Sequence variants of a nanobody against a Sel1 repeat family protein

The nanobody covered a mostly helical surface of its target, a Sel1 repeat family protein, where nonpolar and aromatic side chains lay alongside acidic residues and an adjoining loop. All structures and binding effects described here were predicted by computation, and none was measured.

Target sequence, possibly a single domain of the protein: MARLELSSHGIEESTDYGSTPDALFQLGLRYCVGRDVDIDLVEAHKWFNLAAMRGNDDAKQYRSEISREMSKIQISRAQRLAREWITKH

Starting nanobody (VHH) sequence: EVQLVESGGGVVQPGGSLRLSCAASGFTVSGANIAWYRQAAGIERELIASIIGSKYILYVDSVKGRFTISRDNSENTMYLQMNSLRAEDTGLYYCARLHLFRPDRNYWGQGTLVTVSS

Here is the predicted structure of the unmutated complex.
């Protein structure tokens, strides 16, 4: 069961990665801003793709933003990683 | 002109609390990507808390549950409430307007010093 931790001004990162569109989006944000990981736009794009597929509309906007600074090769790799994740989950 | 001015740093005992403030001008904190970083001596600045897209709040694991980032849109000010402070929290704390994934393009405050010592 996914659990969101709320604060006074927003939605905190979910503790149930991979279950909800917002949890997938927050994983993309982790790699986008570099929270406890190095910034990795390929990973961020992968997770934004998965979140968008699951109904997170913010993920579509953020995917578009990071794509402007990604190569076609990077985007293709992110898309492949998202497909591979779907086959395993 | 974008400006960020931190305040509220000081000396505090372990287990204590501090509230840092960051007054912003030249942009509106509502809807902006905003963050707090800290820098211990001899170490690179590290992201510790952020609000992304005015609604998504992210914390690094080392501060989660102890620190709270927030903002007051009417005062155009962001805050960091720091509770249960530890010696390893000692450092210079910076507020920032984030460029989402290009930290070299962030706007920074001057920093405010937090010292946690008994």
């Amino acid at each position: 069961m996914a659990r969101l931790e709320l604060s006074s001004h927003g939605i905190e990162e979910s503790t149930d990665y991979g279950s909800t569109p917002d949890a997938l989006f927050q994983l993309g944000l982790r790699y986008c801003v570099g929270r406890d990981v190095d910034i990795d736009l390929v990973e961020a794009h992968k997770w934004f793709n998965l979140a968008a597929m699951r109904g997170n509309d913010d993920a579509k906007q953020y995917r578009s933003e990071i794509s402007r600074e990604m190569s076609k090769i990077q985007i293709s790799r992110a898309q492949r990683l998202a497909r591979e994740w779907i086959t395993k989950h | 002109e974008v400006q960020l001015v931190e305040s509220g740093g000081g000396v505090v005992q372990p287990g204590g609390s501090l509230r840092l403030s960051c007054a912003a001008s030249g942009f509106t904190v509502s809807g902006a990507n905003i963050a707090w970083y800290r820098q211990a001596a001899g170490i690179e600045r590290e992201l510790i808390a952020s609000i992304i897209g005015s609604k998504y709040i992210l914390y690094v694991d080392s501060v989660k549950g102890r620190f709270t980032i927030s903002r007051d849109n009417s005062e155009n000010t962001m805050y960091l409430q720091m509770n249960s402070l530890r010696a390893e929290d000692t450092g210079l704390y910076y507020c920032a307007r984030l460029h989402l994934f290009r930290p070299d393009r962030n706007y920074w405050g001057q920093g405010t010093l937090v010292t946690v010592s008994s």

Residues are numbered sequentially along each chain, not by an antibody scheme. In the starting model, the binder's CDR2 lay against target Phe25, Leu29, Asp58 and Tyr62, and its CDR3 reached target Cys32, Ile66 and Glu69. Its framework met target Val33 and Asp36. Each variant carried one binder edit and was compared with the reference, meaning the best design up to that point.

1. The edit p.Phe101Asn put a small amide in CDR3, replacing a ring that had rested against target Cys32, Leu41, Ile66 and Glu69. Predicted binding was much weaker than for the starting design, which remained the reference. The variant could not be placed reliably on the target, so its contacts were unknown. Asparagine was probably too small and polar for this largely nonpolar patch.

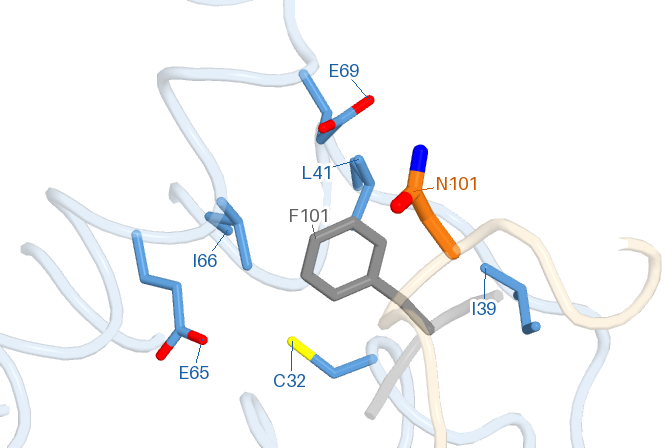
The p.Phe101Asn edit, with the old side chain in gray, the new one in orange, and target residues including Cys32, Leu41, Ile66 and Glu69 in blue. The close-ups each come from a single predicted structure, whose polar contacts are dashed; some don't hold up in repeat predictions, and the text doesn't count them.

2. In CDR2, p.Tyr59Phe removed the hydroxyl from a tyrosine that only grazed target Arg35 and Asp36. Predicted binding was essentially unchanged, and the edit was not kept. The pose shifted, but phenylalanine made the same marginal contacts, suggesting that the hydroxyl contributed little.

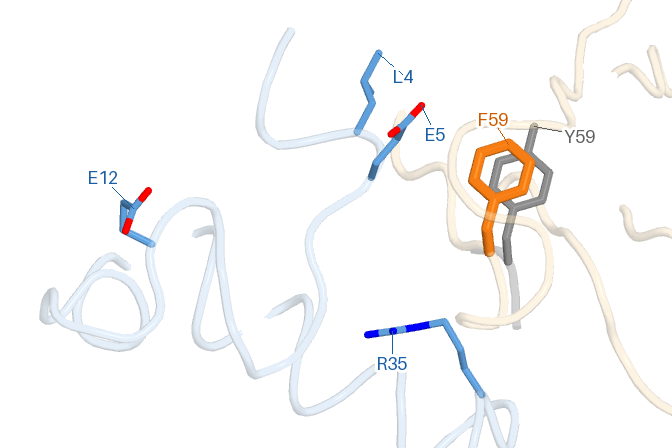
The p.Tyr59Phe edit with target Leu4, Glu5, Glu12 and Arg35.

3. With p.Phe101Met, a flexible thioether replaced the CDR3 ring that contacted target Cys32, Leu41, Ile66 and Glu69. This edit was expected to reduce affinity greatly and was dropped. No dependable model of the complex emerged. Because methionine is also nonpolar, the result suggested that hydrophobicity alone could not substitute for the ring's size and shape.

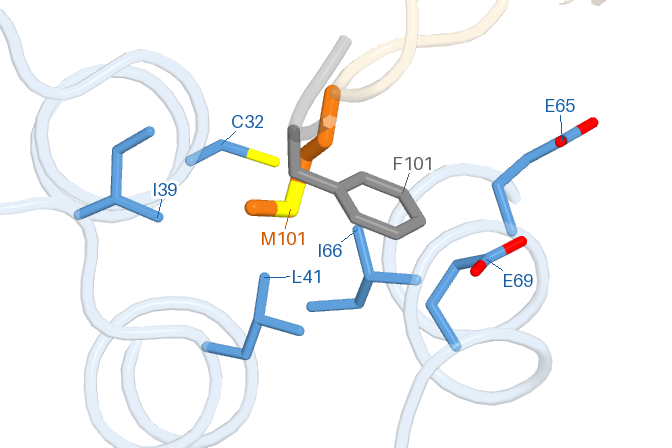
The p.Phe101Met edit among target Cys32, Leu41, Ile66 and Glu69.

4. The edit p.Gly53Leu added a side chain in CDR2, where the glycine backbone had formed a hydrogen bond with target Tyr62. Predicted binding was much stronger, and this variant became the reference. Leucine nestled against target Phe25, Asp58 and Tyr62, while the pose shifted and binder Ile52 lost contact with target Val33. Burying aromatic surface that glycine could not cover probably outweighed the interactions given up.

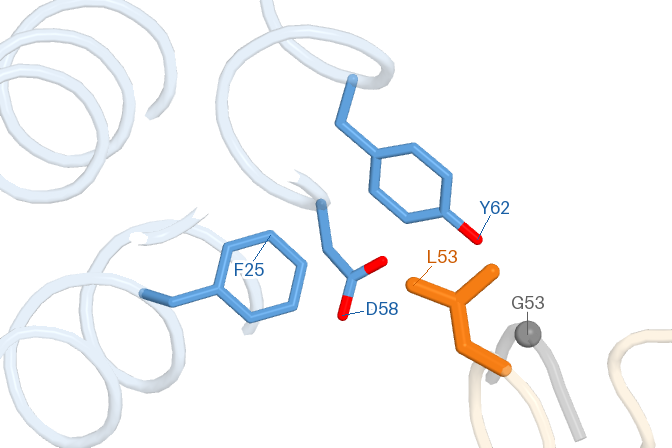
The p.Gly53Leu edit beside target Phe25, Asp58 and Tyr62.

5. In CDR3, p.Arg105Lys kept the positive charge of a residue that formed a salt bridge with target Glu69. The edit was predicted to be tolerated, without a clear gain, so the reference stood. Lysine made no persistent target contact. The bridge therefore seemed dispensable, perhaps because binder Arg102 also paired with that glutamate.

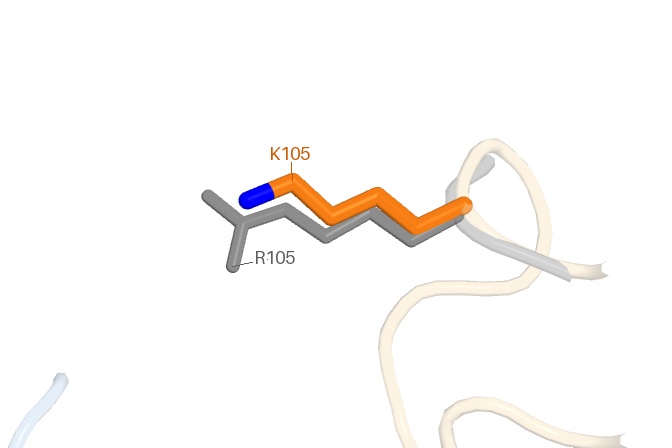
The p.Arg105Lys edit, with the old binder overlaid on the new pose and no target residue near enough to draw.

6. The edit p.Tyr59Trp enlarged the CDR2 ring that lightly brushed target Arg35 and Asp36. Predicted binding was weaker, and tyrosine was retained. In a shifted pose, tryptophan lay against target His9 and Gly10 and made a backbone hydrogen bond with target Arg35. These added contacts did not explain the loss, although accommodating the larger ring may have compromised the fit elsewhere.

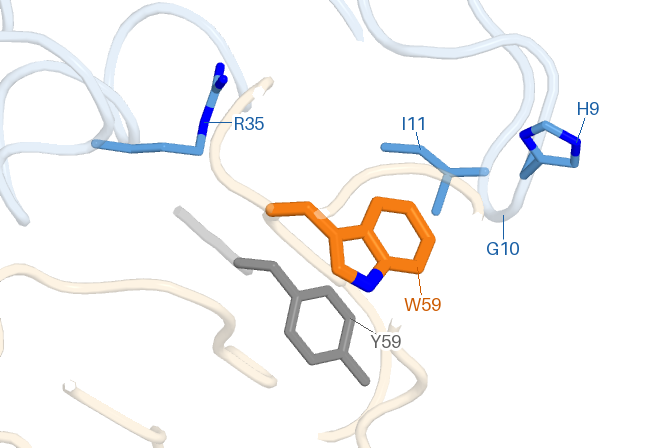
The p.Tyr59Trp edit with target His9, Gly10, Ile11 and Arg35.

7. With p.Leu53Tyr, an aromatic side chain replaced the CDR2 leucine lying against target Phe25, Asp58 and Tyr62. The edit was predicted to be severely damaging, so leucine stayed. The variant had no reliable bound arrangement. A long, rigid phenol may have been too bulky for the space that leucine occupied.

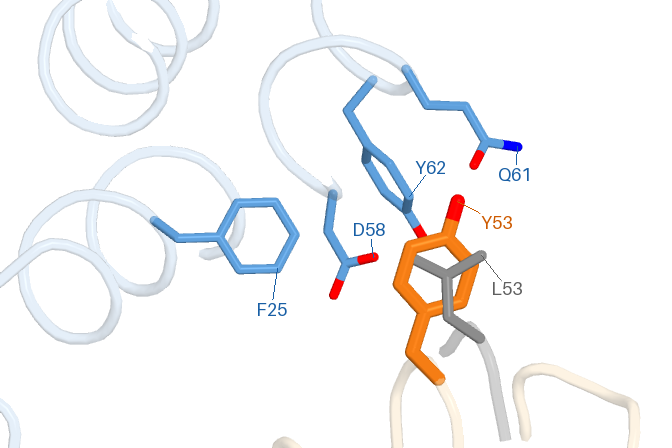
The p.Leu53Tyr edit near target Phe25, Asp58, Gln61 and Tyr62.

8. The edit p.Tyr56Leu replaced a CDR2 tyrosine that, in the reference, contacted target Asp22, Phe25, Gln26 and Leu29 and formed hydrogen bonds with target Asp22, Asn56 and Asp58. It was expected to reduce affinity sharply and was not adopted. The modelled placement was too uncertain to assign new contacts. Leucine lacks both the flat ring and the hydroxyl, so it probably could not satisfy this mixed polar and nonpolar site.

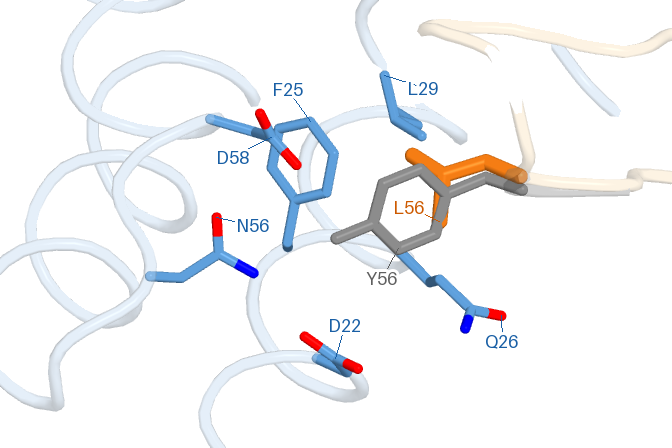
The p.Tyr56Leu variant overlaid on the earlier pose, with target Asp22, Phe25, Gln26, Leu29, Asn56 and Asp58.

9. At the same position, p.Tyr56Met substituted an unbranched chain for the tyrosine that linked target Phe25, Gln26 and Leu29 with the polar groups of target Asp22, Asn56 and Asp58. Predicted binding was far weaker, leaving the reference unchanged. No trustworthy pose was obtained. Flexibility apparently could not make up for the missing ring and hydrogen bonds, though neither replacement separated those two contributions.

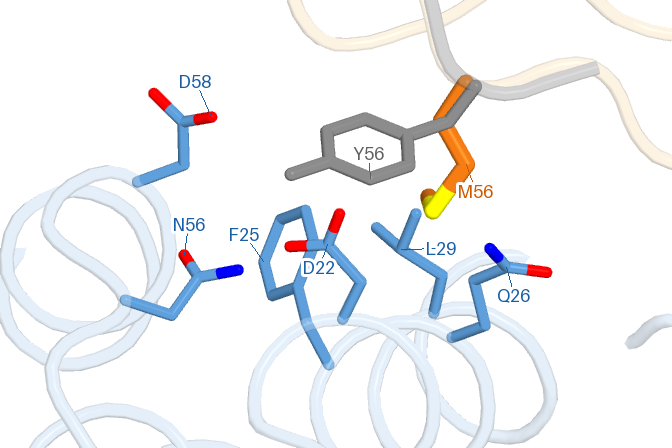
The p.Tyr56Met variant superimposed on the earlier pose, with target Asp22, Phe25, Gln26, Leu29, Asn56 and Asp58.

10. In CDR2, p.Leu53Ser placed a small polar residue where leucine met target Phe25, Asp58 and Tyr62. The edit was expected to reduce affinity and was set aside. Serine scarcely reached target Asp58 and Tyr62, the pose moved, and binder Lys55 lost its salt bridge with target Asp58. Together with glycine and tyrosine, serine pointed to a preference here for a nonpolar side chain of intermediate size.

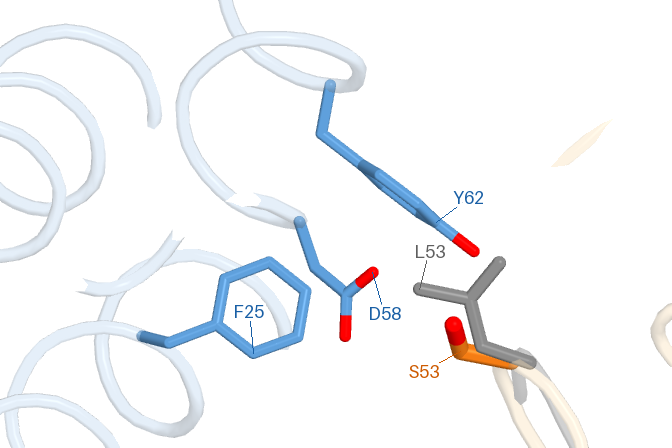
The p.Leu53Ser edit beside target Phe25, Asp58 and Tyr62.

11. The edit p.Tyr59Gln exchanged the CDR2 ring at the fringe of target Arg35 and Asp36 for a flexible amide. Predicted binding was stronger, and the edit joined p.Gly53Leu in the reference. The pose shifted, yet glutamine only skimmed the same residues, so direct contacts did not account for the gain. Less bulk may have let the binder settle more favorably, which would fit the neutral result with phenylalanine and the loss with tryptophan.

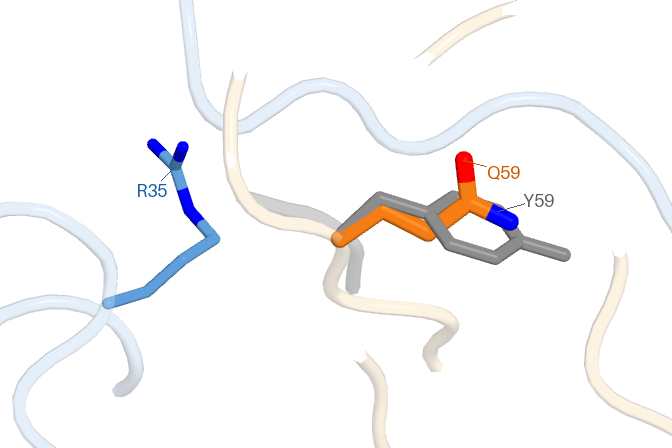
The p.Tyr59Gln edit near target Arg35, with the old binder overlaid on the new pose.

12. With p.Ile52Val, the CDR2 side chain touching target Leu29 and Tyr62 became one carbon smaller. This edit was predicted to be highly damaging and was not carried forward. Valine still met target Leu29 but no longer reached Tyr62. Isoleucine's extra length may have sealed the packing between them, a reminder that a chemically conservative edit can have a large predicted effect.

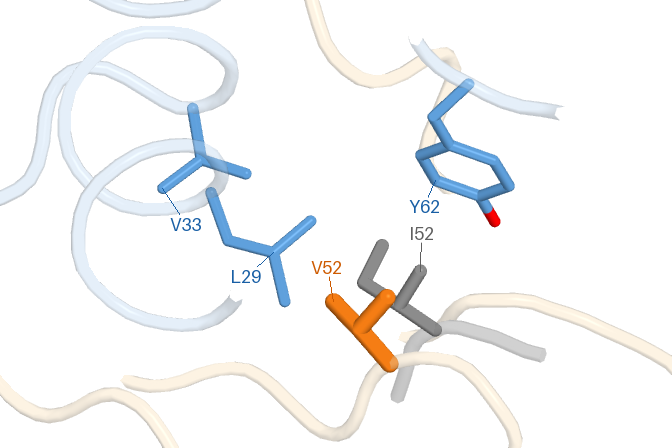
The p.Ile52Val edit with target Leu29, Val33 and Tyr62.

13. In CDR1, p.Ser30Glu introduced a negative charge at a serine with no lasting target contact. Expected affinity stayed about the same, and the reference was retained. Glutamate also remained clear of the target, presumably too far away for its charge to matter.

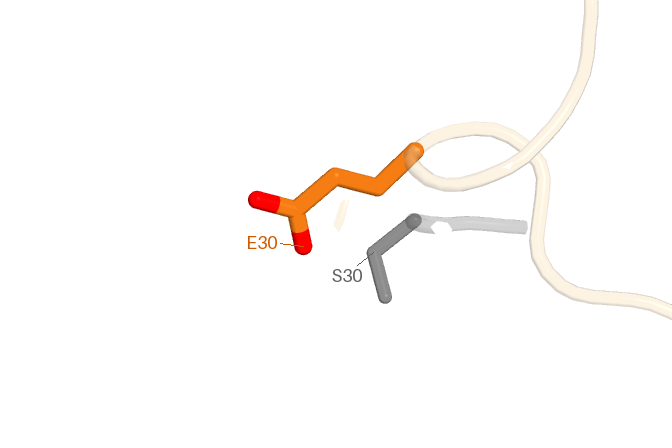
The p.Ser30Glu edit, with no target residue close enough to show.

14. The edit p.Phe101Ile put a branched aliphatic residue in place of the CDR3 ring seated against target Cys32, Leu41, Ile66 and Glu69. Predicted binding was much weaker, so phenylalanine remained. Isoleucine touched target Leu41, Glu65, Ile66 and Glu69 but missed Cys32. Binder Arg102 gained packing against target Glu69, while binder Pro103 lost target Ile39 and binder Arg105 lost its salt bridge. The shorter side chain probably filled the site incompletely and changed how the surrounding loop sat.

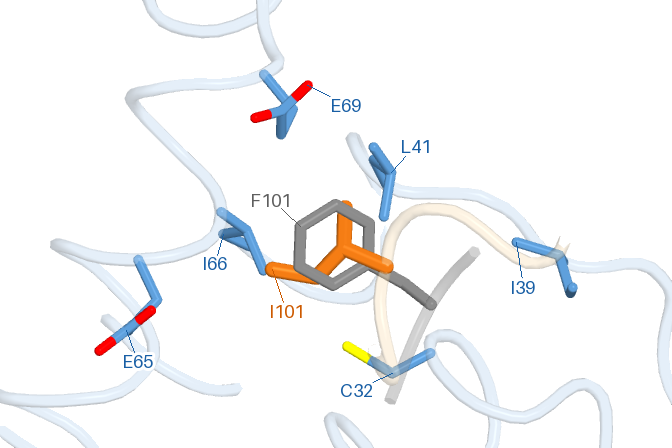
The p.Phe101Ile edit among target Cys32, Ile39, Leu41, Glu65, Ile66 and Glu69.

15. With p.Phe101Leu, a side chain branching farther from the backbone replaced the same ring beside target Cys32, Leu41, Ile66 and Glu69. A large reduction in affinity was expected, and the edit was discarded. The complex could not be modelled with confidence. Since asparagine, methionine, isoleucine and leucine all fell well short, the site appeared to favor a broad, flat aromatic group.

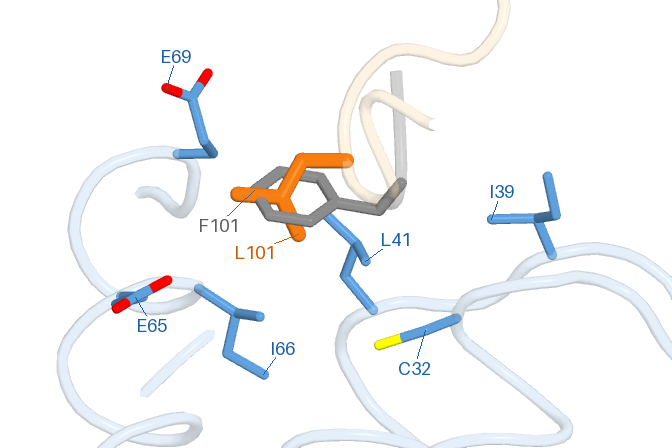
The p.Phe101Leu edit among target Cys32, Leu41, Ile66 and Glu69.

16. In CDR3, p.His99Asn replaced a histidine that had no consistent target contact with a smaller amide. The edit was expected to enhance affinity, and the variant became the reference. Asparagine made no stable target contact either, but binder Phe101 gained target Phe48 and Tyr62 while losing Leu41, and binder Leu58 gained target Arg30. Binder Tyr56 lost its packing against target Asp22, and binder Arg105 its salt bridge with target Glu69. The benefit was probably indirect, perhaps through a change in loop shape that reseated the phenylalanine.

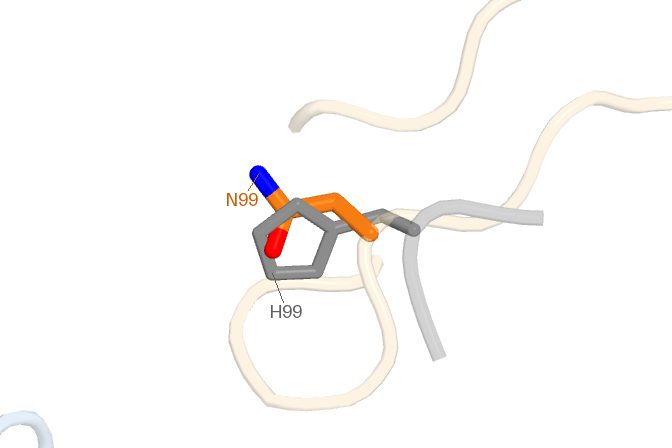
The p.His99Asn edit, with no target residue near enough to appear.

The best design overall combined p.Gly53Leu, p.Tyr59Gln and p.His99Asn. Its predicted binding was much stronger than that of the starting nanobody, and its interface was modelled with confidence.

Final sequence: EVQLVESGGGVVQPGGSLRLSCAASGFTVSGANIAWYRQAAGIERELIASIILSKYILQVDSVKGRFTISRDNSENTMYLQMNSLRAEDTGLYYCARLNLFRPDRNYWGQGTLVTVSS

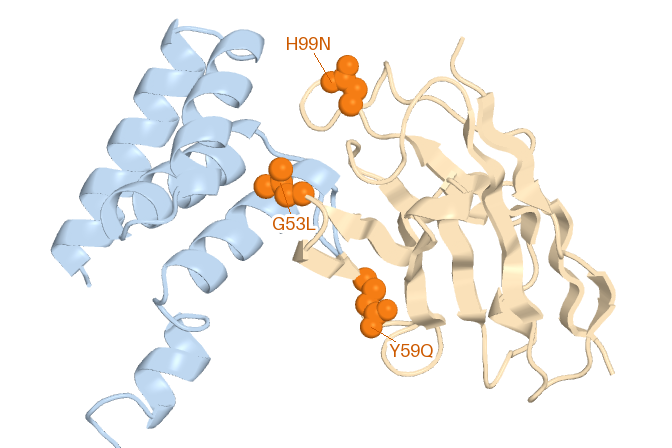
The whole final complex, with the target in pale blue, the binder in pale orange, and side chains that differ from the start as orange spheres.

The predictions favored a binder that covered the target's nonpolar helical surface with closely fitting side chains from CDR2 and CDR3. In CDR3, this meant phenylalanine at position 101, which in the final model lay against target Cys32, Phe48, Tyr62, Glu65, Ile66 and Glu69. In CDR2, it meant tyrosine at 56 to cover target Phe25, Gln26 and Leu29 while hydrogen bonding to target Asp58, isoleucine at 52, and a medium-sized nonpolar leucine at 53 against target Phe25 and Tyr62. Smaller amides were preferred at binder positions 59 and 99, probably for indirect reasons.

Around this core, binder Lys55, Asp61 and Arg102 formed modelled salt bridges with target Asp58, Arg35 and Glu69, respectively, although no edit tested their value. Binder positions 30 and 105 each tolerated the one replacement tried. The predictions argued against exchanging the binder's rings at 56 and 101 for nonaromatic side chains, shortening its Ile52, using a very small residue or a bulky ring at 53, and enlarging position 59 to tryptophan.